The target is a bacterial protein containing a cold-shock domain, a small β-barrel fold known for binding single-stranded nucleic acids. The site is a sheet face with exposed aromatic side chains, bordered by charged residues and loops.

Target sequence: MASGTVKWFNAEKGFGFISHQGNPDLFAHFSAIKSTGFKKLNEGDEVDFDVQQGQNGKGPQATNIVVTKAAPEGSYNSRPQRSNSW

The binder is an antibody Fv, starting from: VH: EVQLVQSGAEVKKPGESLKISCKGSGYTGTALMIGWVRQMPGKGLEWMGDIFHYLGNPTYSEKFKVQVTISADKSISTAYLQWSSLKASDTAMYYCARLYIDTSAKHGWYFDYWGQGTLVTVSS VL: DIVMTQTPLSLSVTPGQPASISCRSSQSLVDSKGNNLLHWYLQKPGQSPQLLIYKASNRFSGVPDRFSGSGSGTDFTLKISRVEAEDVGVYYCSQTLSSLITFGQGTKVEIK

A model of the two together, with the target as the first chain:
Amino acid sequence: MASGTVKWFNAEKGFGFISHQGNPDLFAHFSAIKSTGFKKLNEGDEVDFDVQQGQNGKGPQATNIVVTKAAPEGSYNSRPQRSNSW
Amino acid sequence: EVQLVQSGAEVKKPGESLKISCKGSGYTGTALMIGWVRQMPGKGLEWMGDIFHYLGNPTYSEKFKVQVTISADKSISTAYLQWSSLKASDTAMYYCARLYIDTSAKHGWYFDYWGQGTLVTVSS
Amino acid sequence: DIVMTQTPLSLSVTPGQPASISCRSSQSLVDSKGNNLLHWYLQKPGQSPQLLIYKASNRFSGVPDRFSGSGSGTDFTLKISRVEAEDVGVYYCSQTLSSLITFGQGTKVEIK
Repeated sequence: MASGTVKWFNAEKGFGFISHQGNPDLFAHFSAIKSTGFKKLNEGDEVDFDVQQGQNGKGPQATNIVVTKAAPEGSYNSRPQRSNSW
Repeated sequence: EVQLVQSGAEVKKPGESLKISCKGSGYTGTALMIGWVRQMPGKGLEWMGDIFHYLGNPTYSEKFKVQVTISADKSISTAYLQWSSLKASDTAMYYCARLYIDTSAKHGWYFDYWGQGTLVTVSS
Repeated sequence: DIVMTQTPLSLSVTPGQPASISCRSSQSLVDSKGNNLLHWYLQKPGQSPQLLIYKASNRFSGVPDRFSGSGSGTDFTLKISRVEAEDVGVYYCSQTLSSLITFGQGTKVEIK
């Protein structure tokens, strides 16, 4: 179980990326969100998740994603200094 | 290396259906996004839509969303562009291209590799 | 939709001379992180388009350094410092700030 912050999530396309301090950004598909309601994430949400290693040269991704602290409405986070090139 | 190989040229009549394909190879990661671009004879490039991974919804240009269906089969790394009833005005070159995702930007994607194109000719 | 306007639409250049192509967007292409989501493509005669410049100023792998991109916000420029015969074709700008991708109308570059 790891923790991180949602870097961005595109609801129209159903995916986004999670900032994981000291690690490359993790791919997050909407189907990996554990929620009793909406299956979406917002920029700045704090989340817990498991890291699933990729296969066939695919990069790692987040699974079993749970929002632990919702971002304040209308907030915009400072830009992360890292990007994932996978 | 990344390669996108499209199905061959098609000559069709108005009212016929058609499904053309774009098979990808040589790329890694789960962020596989394929876009379709139309080029009418002597005209510029028009984005028709794109699709990301089988579990994501396709995104369509408003112009094309009721005219075509974009789909994918991830088991064979193939994206599709499909018409249920072709019109003469569908005569064009159709390109598929990979949208590379740069996670440093929310919409940080751009077409880095292109297929060879599929010429579709629709005539009576 | 974000409208992309290119000028000129056609350009005839003496070999070895510079060329400059302008692209203007109907709204700013700067995202919340300061990236300019404007990209340049070249379509050579009879070929598929190819990426030249991404995010306004970054040359794609294998693109000669005579190509450079600049600009920010709504105004962008592609420059070729010294046009060669292999540079003929149609140049397109495109934006991805919106999920609804749009292209400029193209600039045809030819050798005179």

All structures and binding outcomes here are computed predictions, not measurements. Numbering runs sequentially along each chain, without an antibody scheme. Binder residues are labelled heavy or light, and all others belong to the target.

At the start, heavy I101 in CDR-H3 rests on the target's W8, F15 and F17, and heavy F52 in CDR-H2 on F15 and F27. Heavy D50 forms a salt bridge with K13, as light K33 does with E43.

The first trial, heavy T30L, performs about as well as the starting design in silico. The CDR-H1 threonine has no stable contact, whereas leucine reaches F17, to no evident benefit. The parent sequence, meaning the best design so far, changes only when a trial outperforms it.

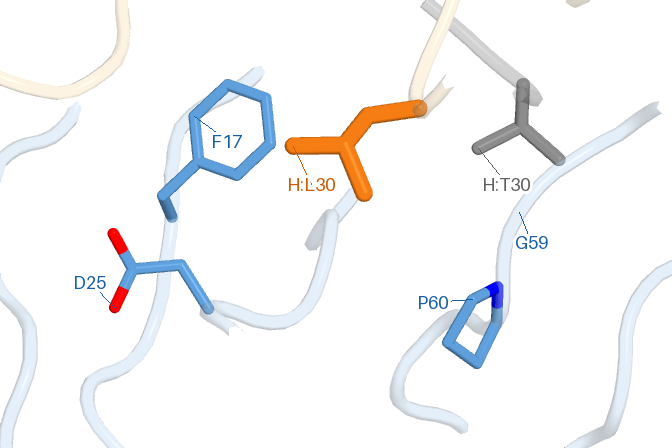
Heavy T30L near F17, D25, G59 and P60, with the old binder overlaid on the new pose, the old side chain gray, the new one orange and target residues blue. Only one of the repeated predictions is pictured each time, with dashes for its possible hydrogen bonds; the description keeps to bonds found in a majority of the models.

Heavy N57E comes out level with the parent sequence. This CDR-H2 asparagine has no steady partner, and glutamate only grazes H29 and F30, probably too lightly to matter.

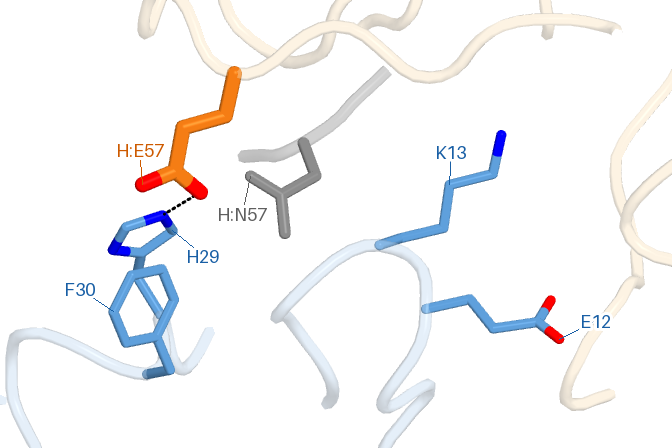
Heavy N57E with target E12, K13, H29 and F30.

Combining heavy G29D/light S99Y makes little difference in silico. Heavy position 29 stays at the fringe of the G57–G59 loop. In CDR-L3, tyrosine replaces serine's hydrogen bond to E12 with packing, while heavy T30 settles against G59. The gains and losses may simply cancel.

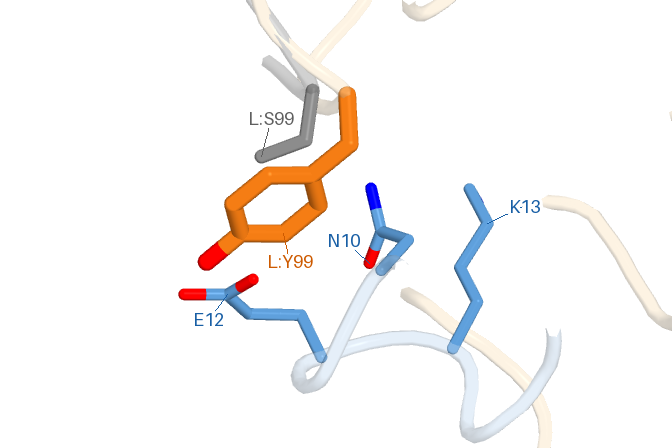
Light S99Y beside target N10, E12 and K13.

Heavy K106E/light S32K outperforms the parent sequence in silico, and both mutations are carried forward. In CDR-H3, glutamate keeps the lysine's packing on W8 and adds packing and a hydrogen bond with N10, whose amide can donate to a carboxylate. In CDR-L1, an unengaged serine becomes a lysine that pairs with the acidic E43 and lies against N77. This trial alone cannot divide the credit.

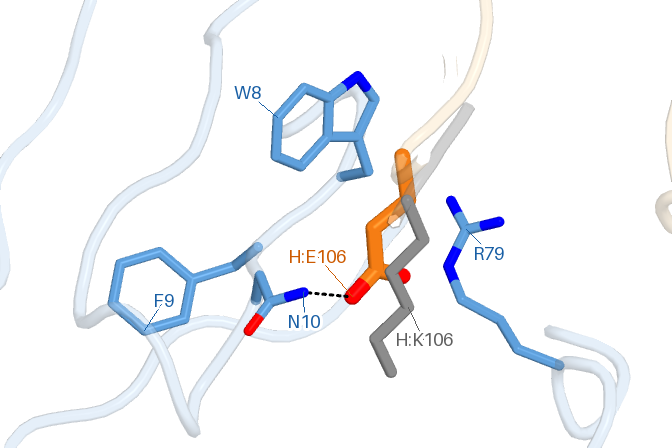
Heavy K106E with target W8, F9, N10 and R79.

With light K32S/light L100P, the design roughly matches the parent sequence. Restoring serine gives up the E43 and N77 contacts, and proline loses leucine's faint touch on W86. This hints that heavy E106 mattered more in the previous trial, although the proline clouds the comparison. Light K32 stays.

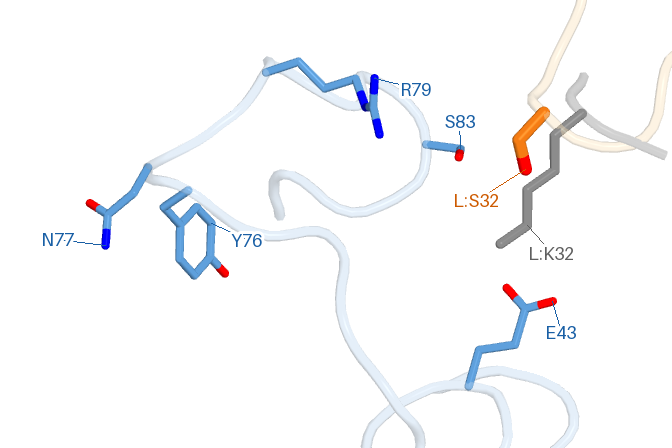
Light K32S with target E43, Y76, N77, R79 and S83.

Heavy I101Y/heavy E106M underperforms in silico. The complex cannot be modelled with confidence, so the new contacts are unknown. Tyrosine may be too bulky for isoleucine's place among W8, F15 and F17, and methionine is a poor substitute for glutamate as a hydrogen-bond partner of N10. Either could be responsible.

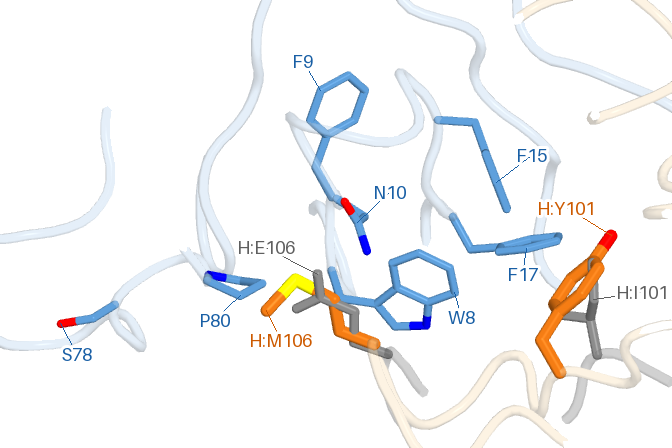
Heavy I101Y/heavy E106M among target residues including W8, N10, F15 and F17.

The next trial, light S99N, outperforms the parent sequence in silico and is kept. Serine hydrogen-bonds only to E12, while asparagine bonds to both N10 and E12 and also leans on K13. Its longer side chain ends in an amide that can donate and accept, which plausibly suits this polar patch better than serine or the tyrosine tried earlier.

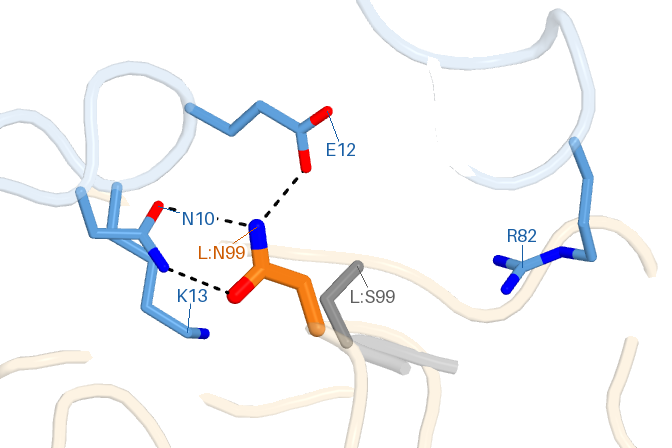
Light S99N with target N10, E12, K13 and R82.

Heavy M33I, in CDR-H1, underperforms the parent sequence. Methionine spans K13 and F15, but isoleucine reaches only F15, and a new contact between heavy A31 and F27 does not make up the difference. A long, flexible side chain seems useful for covering both.

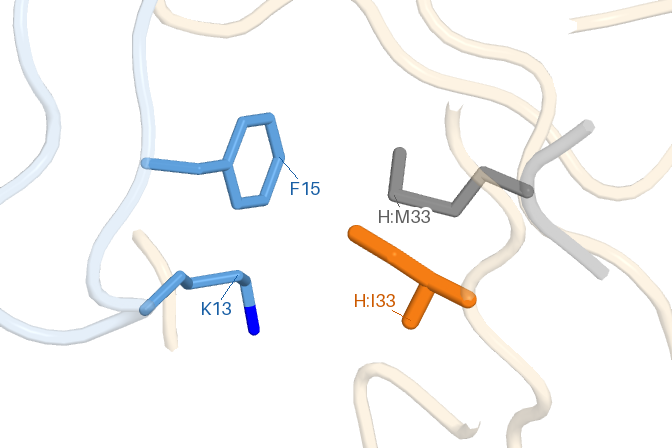
Heavy M33I beside target K13 and F15.

Heavy T30L/heavy S104D leaves the computed performance about the same. Heavy T30 by now touches F17, and leucine extends that contact to F27 and G59. In CDR-H3, aspartate turns serine's slight contact with K7 into a salt bridge but sits near the negative D25, so repulsion may offset the attraction.

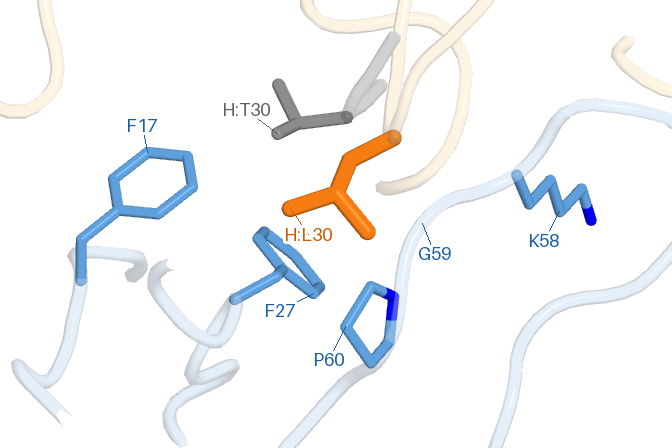
Heavy T30L with target F17, F27, K58, G59 and P60.

The pair heavy Y54S/heavy S104F underperforms in silico. Shrinking the CDR-H2 tyrosine removes its contact with K58. Phenylalanine lies against K7 more fully than serine does, but neighbouring heavy T103 stops packing against D25. Those losses appear to outweigh the added contact.

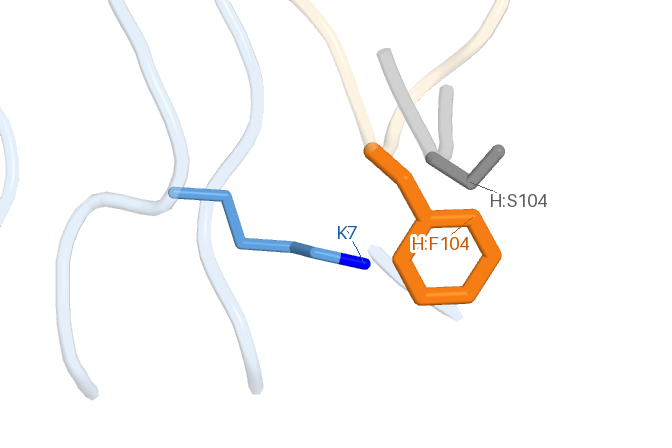
Heavy S104F next to target K7.

Heavy G29S/heavy F52L outperforms the parent sequence by a wide margin in silico, and both mutations are retained. Leucine contacts F15 and F27, as phenylalanine does. Serine gives up glycine's backbone hydrogen bond with G59 and only skims the loop, but heavy T28 now bonds backbone to backbone with G59, and heavy Y27 gains packing and a backbone hydrogen bond with K58. A smaller side chain on the aromatic face may let CDR-H1 settle differently, or serine may reshape that loop directly. The two effects are not separated.

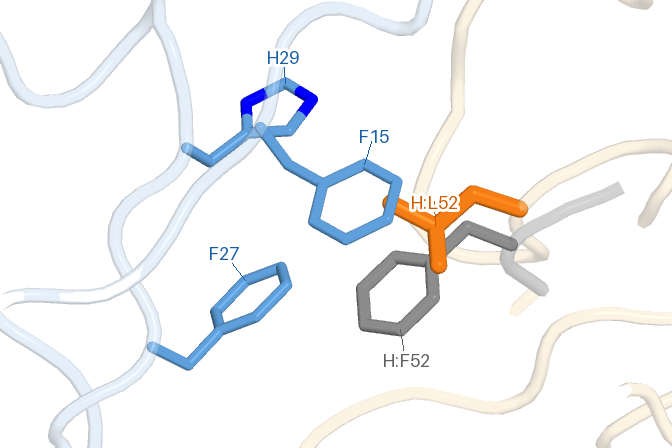
Heavy F52L with target F15, F27 and H29.

Heavy I101T/heavy T103K underperforms severely in silico. Threonine touches the same three aromatics as isoleucine but offers less nonpolar surface. Lysine preserves the backbone bond to W8 and the F17 contact, while losing the packing and hydrogen bond with D25, so an opposite charge does not guarantee a salt bridge. Farther away, heavy Y27 releases K58 and heavy T30 loses a bond to the P60 backbone, although heavy T59 gains packing on K13.

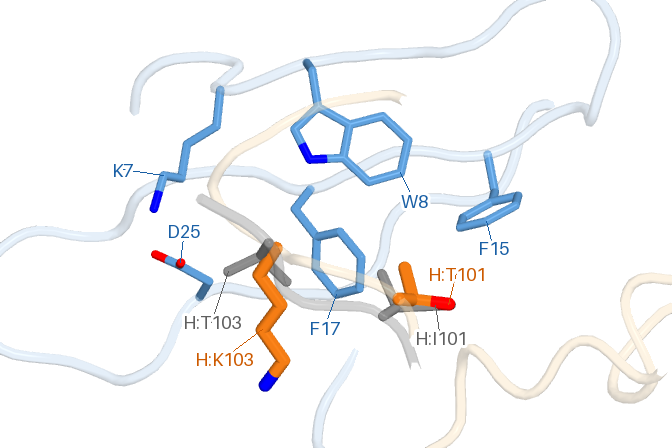
Heavy I101T/heavy T103K with target K7, W8, F15, F17 and D25.

With heavy Y27W/heavy L55Y, the design underperforms the parent sequence. Where leucine just brushes H29, the new CDR-H2 tyrosine lies against F27 and H29 and hydrogen-bonds to Q61. Tryptophan, however, loses the hold on K58 and scarcely reaches G57, and the bond from heavy T30 to P60 disappears. The grip on this target loop may be worth more than the new contacts.

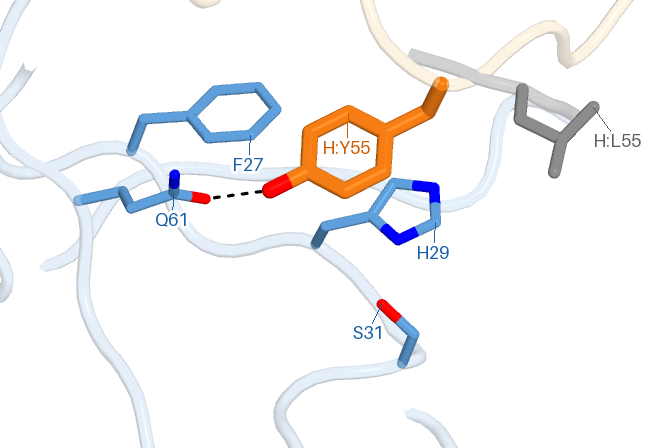
Heavy L55Y near target F27, H29, S31 and Q61.

Heavy S29W/heavy D50G greatly underperforms in silico, and no reliable binding geometry emerges. Glycine cannot supply aspartate's salt bridge to K13, and tryptophan may crowd K58 and G59, which serine only skims. Without a trustworthy structure, both explanations are conjecture.

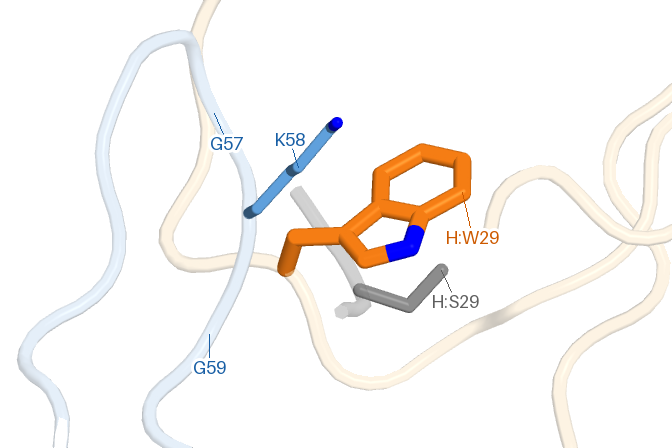
Heavy S29W beside target G57, K58 and G59.

In CDR-H2, heavy L52V/heavy Y54H underperforms the parent sequence. Valine keeps F15 but loses F27. The tyrosine, which by now rests on F27, H29 and Q61 and hydrogen-bonds to Q61, gives way to a histidine touching only F27. The binder shifts, and heavy Y27 and heavy T28 lose their bonds to K58 and G59. The shorter side chains perhaps fail to brace it in place.

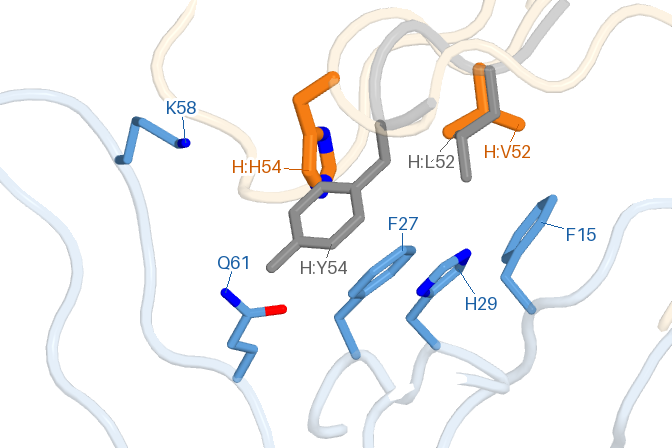
Heavy L52V/heavy Y54H with target F15, F27, H29, K58 and Q61.

In CDR-H3, heavy E106I/heavy W109F underperforms in silico. Isoleucine keeps W8 and N10 in contact and adds F9, but its side chain cannot hydrogen-bond to N10. Phenylalanine retains tryptophan's contact with K13 while trading W8 for F15. The lost bond, the smaller ring or both could account for the drop.

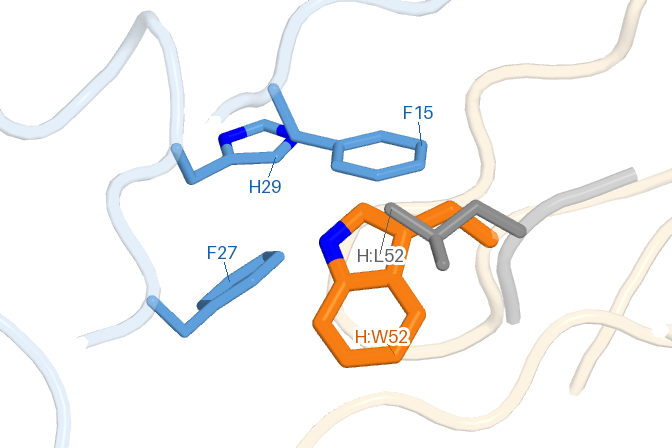
Heavy E106I/heavy W109F with target W8, F9, N10, K13, F15 and N77.

Heavy Y27F/heavy L52W underperforms the parent sequence by a large margin. Phenylalanine loses tyrosine's K58 contacts and only grazes G57. Tryptophan still meets F15 and F27, yet heavy T28 and heavy T30 lose their bonds to G59, and heavy T30 leaves F27. The larger ring may push CDR-H1 out of position, though the missing tyrosine hydroxyl could also contribute.

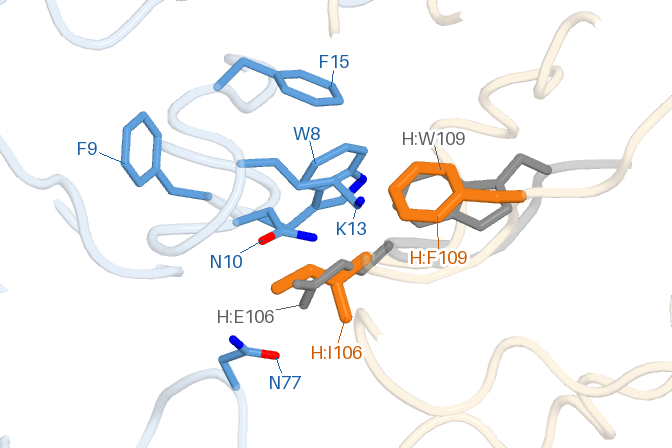
Heavy L52W with target F15, F27 and H29.

Heavy T30A/heavy L52W strongly underperforms in silico. Threonine sits against F27, G59 and P60 and hydrogen-bonds to the backbone of the latter two, whereas alanine, lacking a hydroxyl, hardly reaches them. Tryptophan again keeps leucine's partners, and heavy Y27 loses its bond to K58. Two large drops sharing heavy L52W cast suspicion on its bulk, but it is never tested alone.

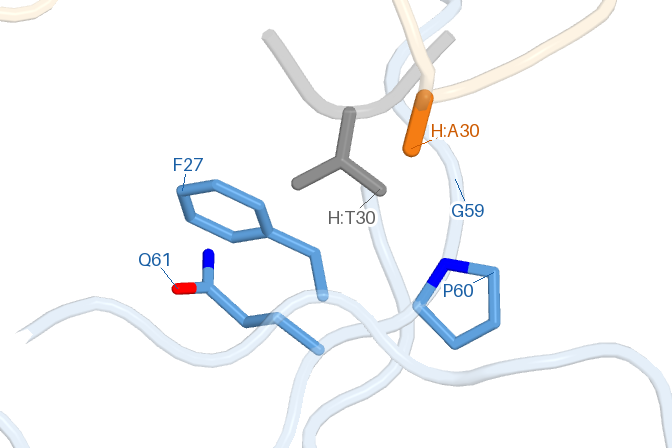
Heavy T30A with target F27, G59, P60 and Q61.

The best design overall carries heavy G29S/heavy F52L/heavy K106E/light S32K/light S99N. It far outperforms the starting design in silico, and its interface is predicted with confidence.

Final sequence: VH: EVQLVQSGAEVKKPGESLKISCKGSGYTSTALMIGWVRQMPGKGLEWMGDILHYLGNPTYSEKFKVQVTISADKSISTAYLQWSSLKASDTAMYYCARLYIDTSAEHGWYFDYWGQGTLVTVSS VL: DIVMTQTPLSLSVTPGQPASISCRSSQSLVDKKGNNLLHWYLQKPGQSPQLLIYKASNRFSGVPDRFSGSGSGTDFTLKISRVEAEDVGVYYCSQTLSNLITFGQGTKVEIK

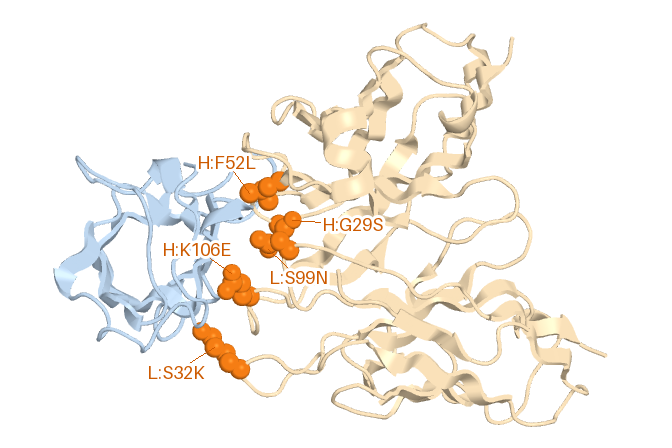
The final complex, with the target pale blue, the binder pale orange and side chains that differ from the start shown as orange spheres.

On this target, the predictions favor medium-sized aliphatic side chains against the aromatic face: heavy I101 on W8, F15 and F17, heavy L52 on F15 and F27, and the flexible heavy M33 between F15 and K13. Larger rings sit to either side, with heavy Y54 reaching H29 and Q61 and heavy W109 covering W8 and K13. The favored arrangement also holds the K58–P60 loop through hydrogen bonds from heavy Y27, heavy T28 and heavy T30.

Around that core, the predictions favor well-placed polar partners: heavy E106 for N10, light N99 for N10 and E12, heavy T103 for D25 and heavy D50 for K13. Light K32 and light K33 both pair with E43, although the former appears dispensable.

The changes to avoid, mostly inferred from paired mutations, are tryptophan or valine at heavy 52, polar or bulky replacements at heavy 101, smaller residues at heavy 54, nonpolar ones at heavy 106, and anything that loosens CDR-H1 from the target loop. Extra contacts at the rim do not by themselves promise stronger predicted binding.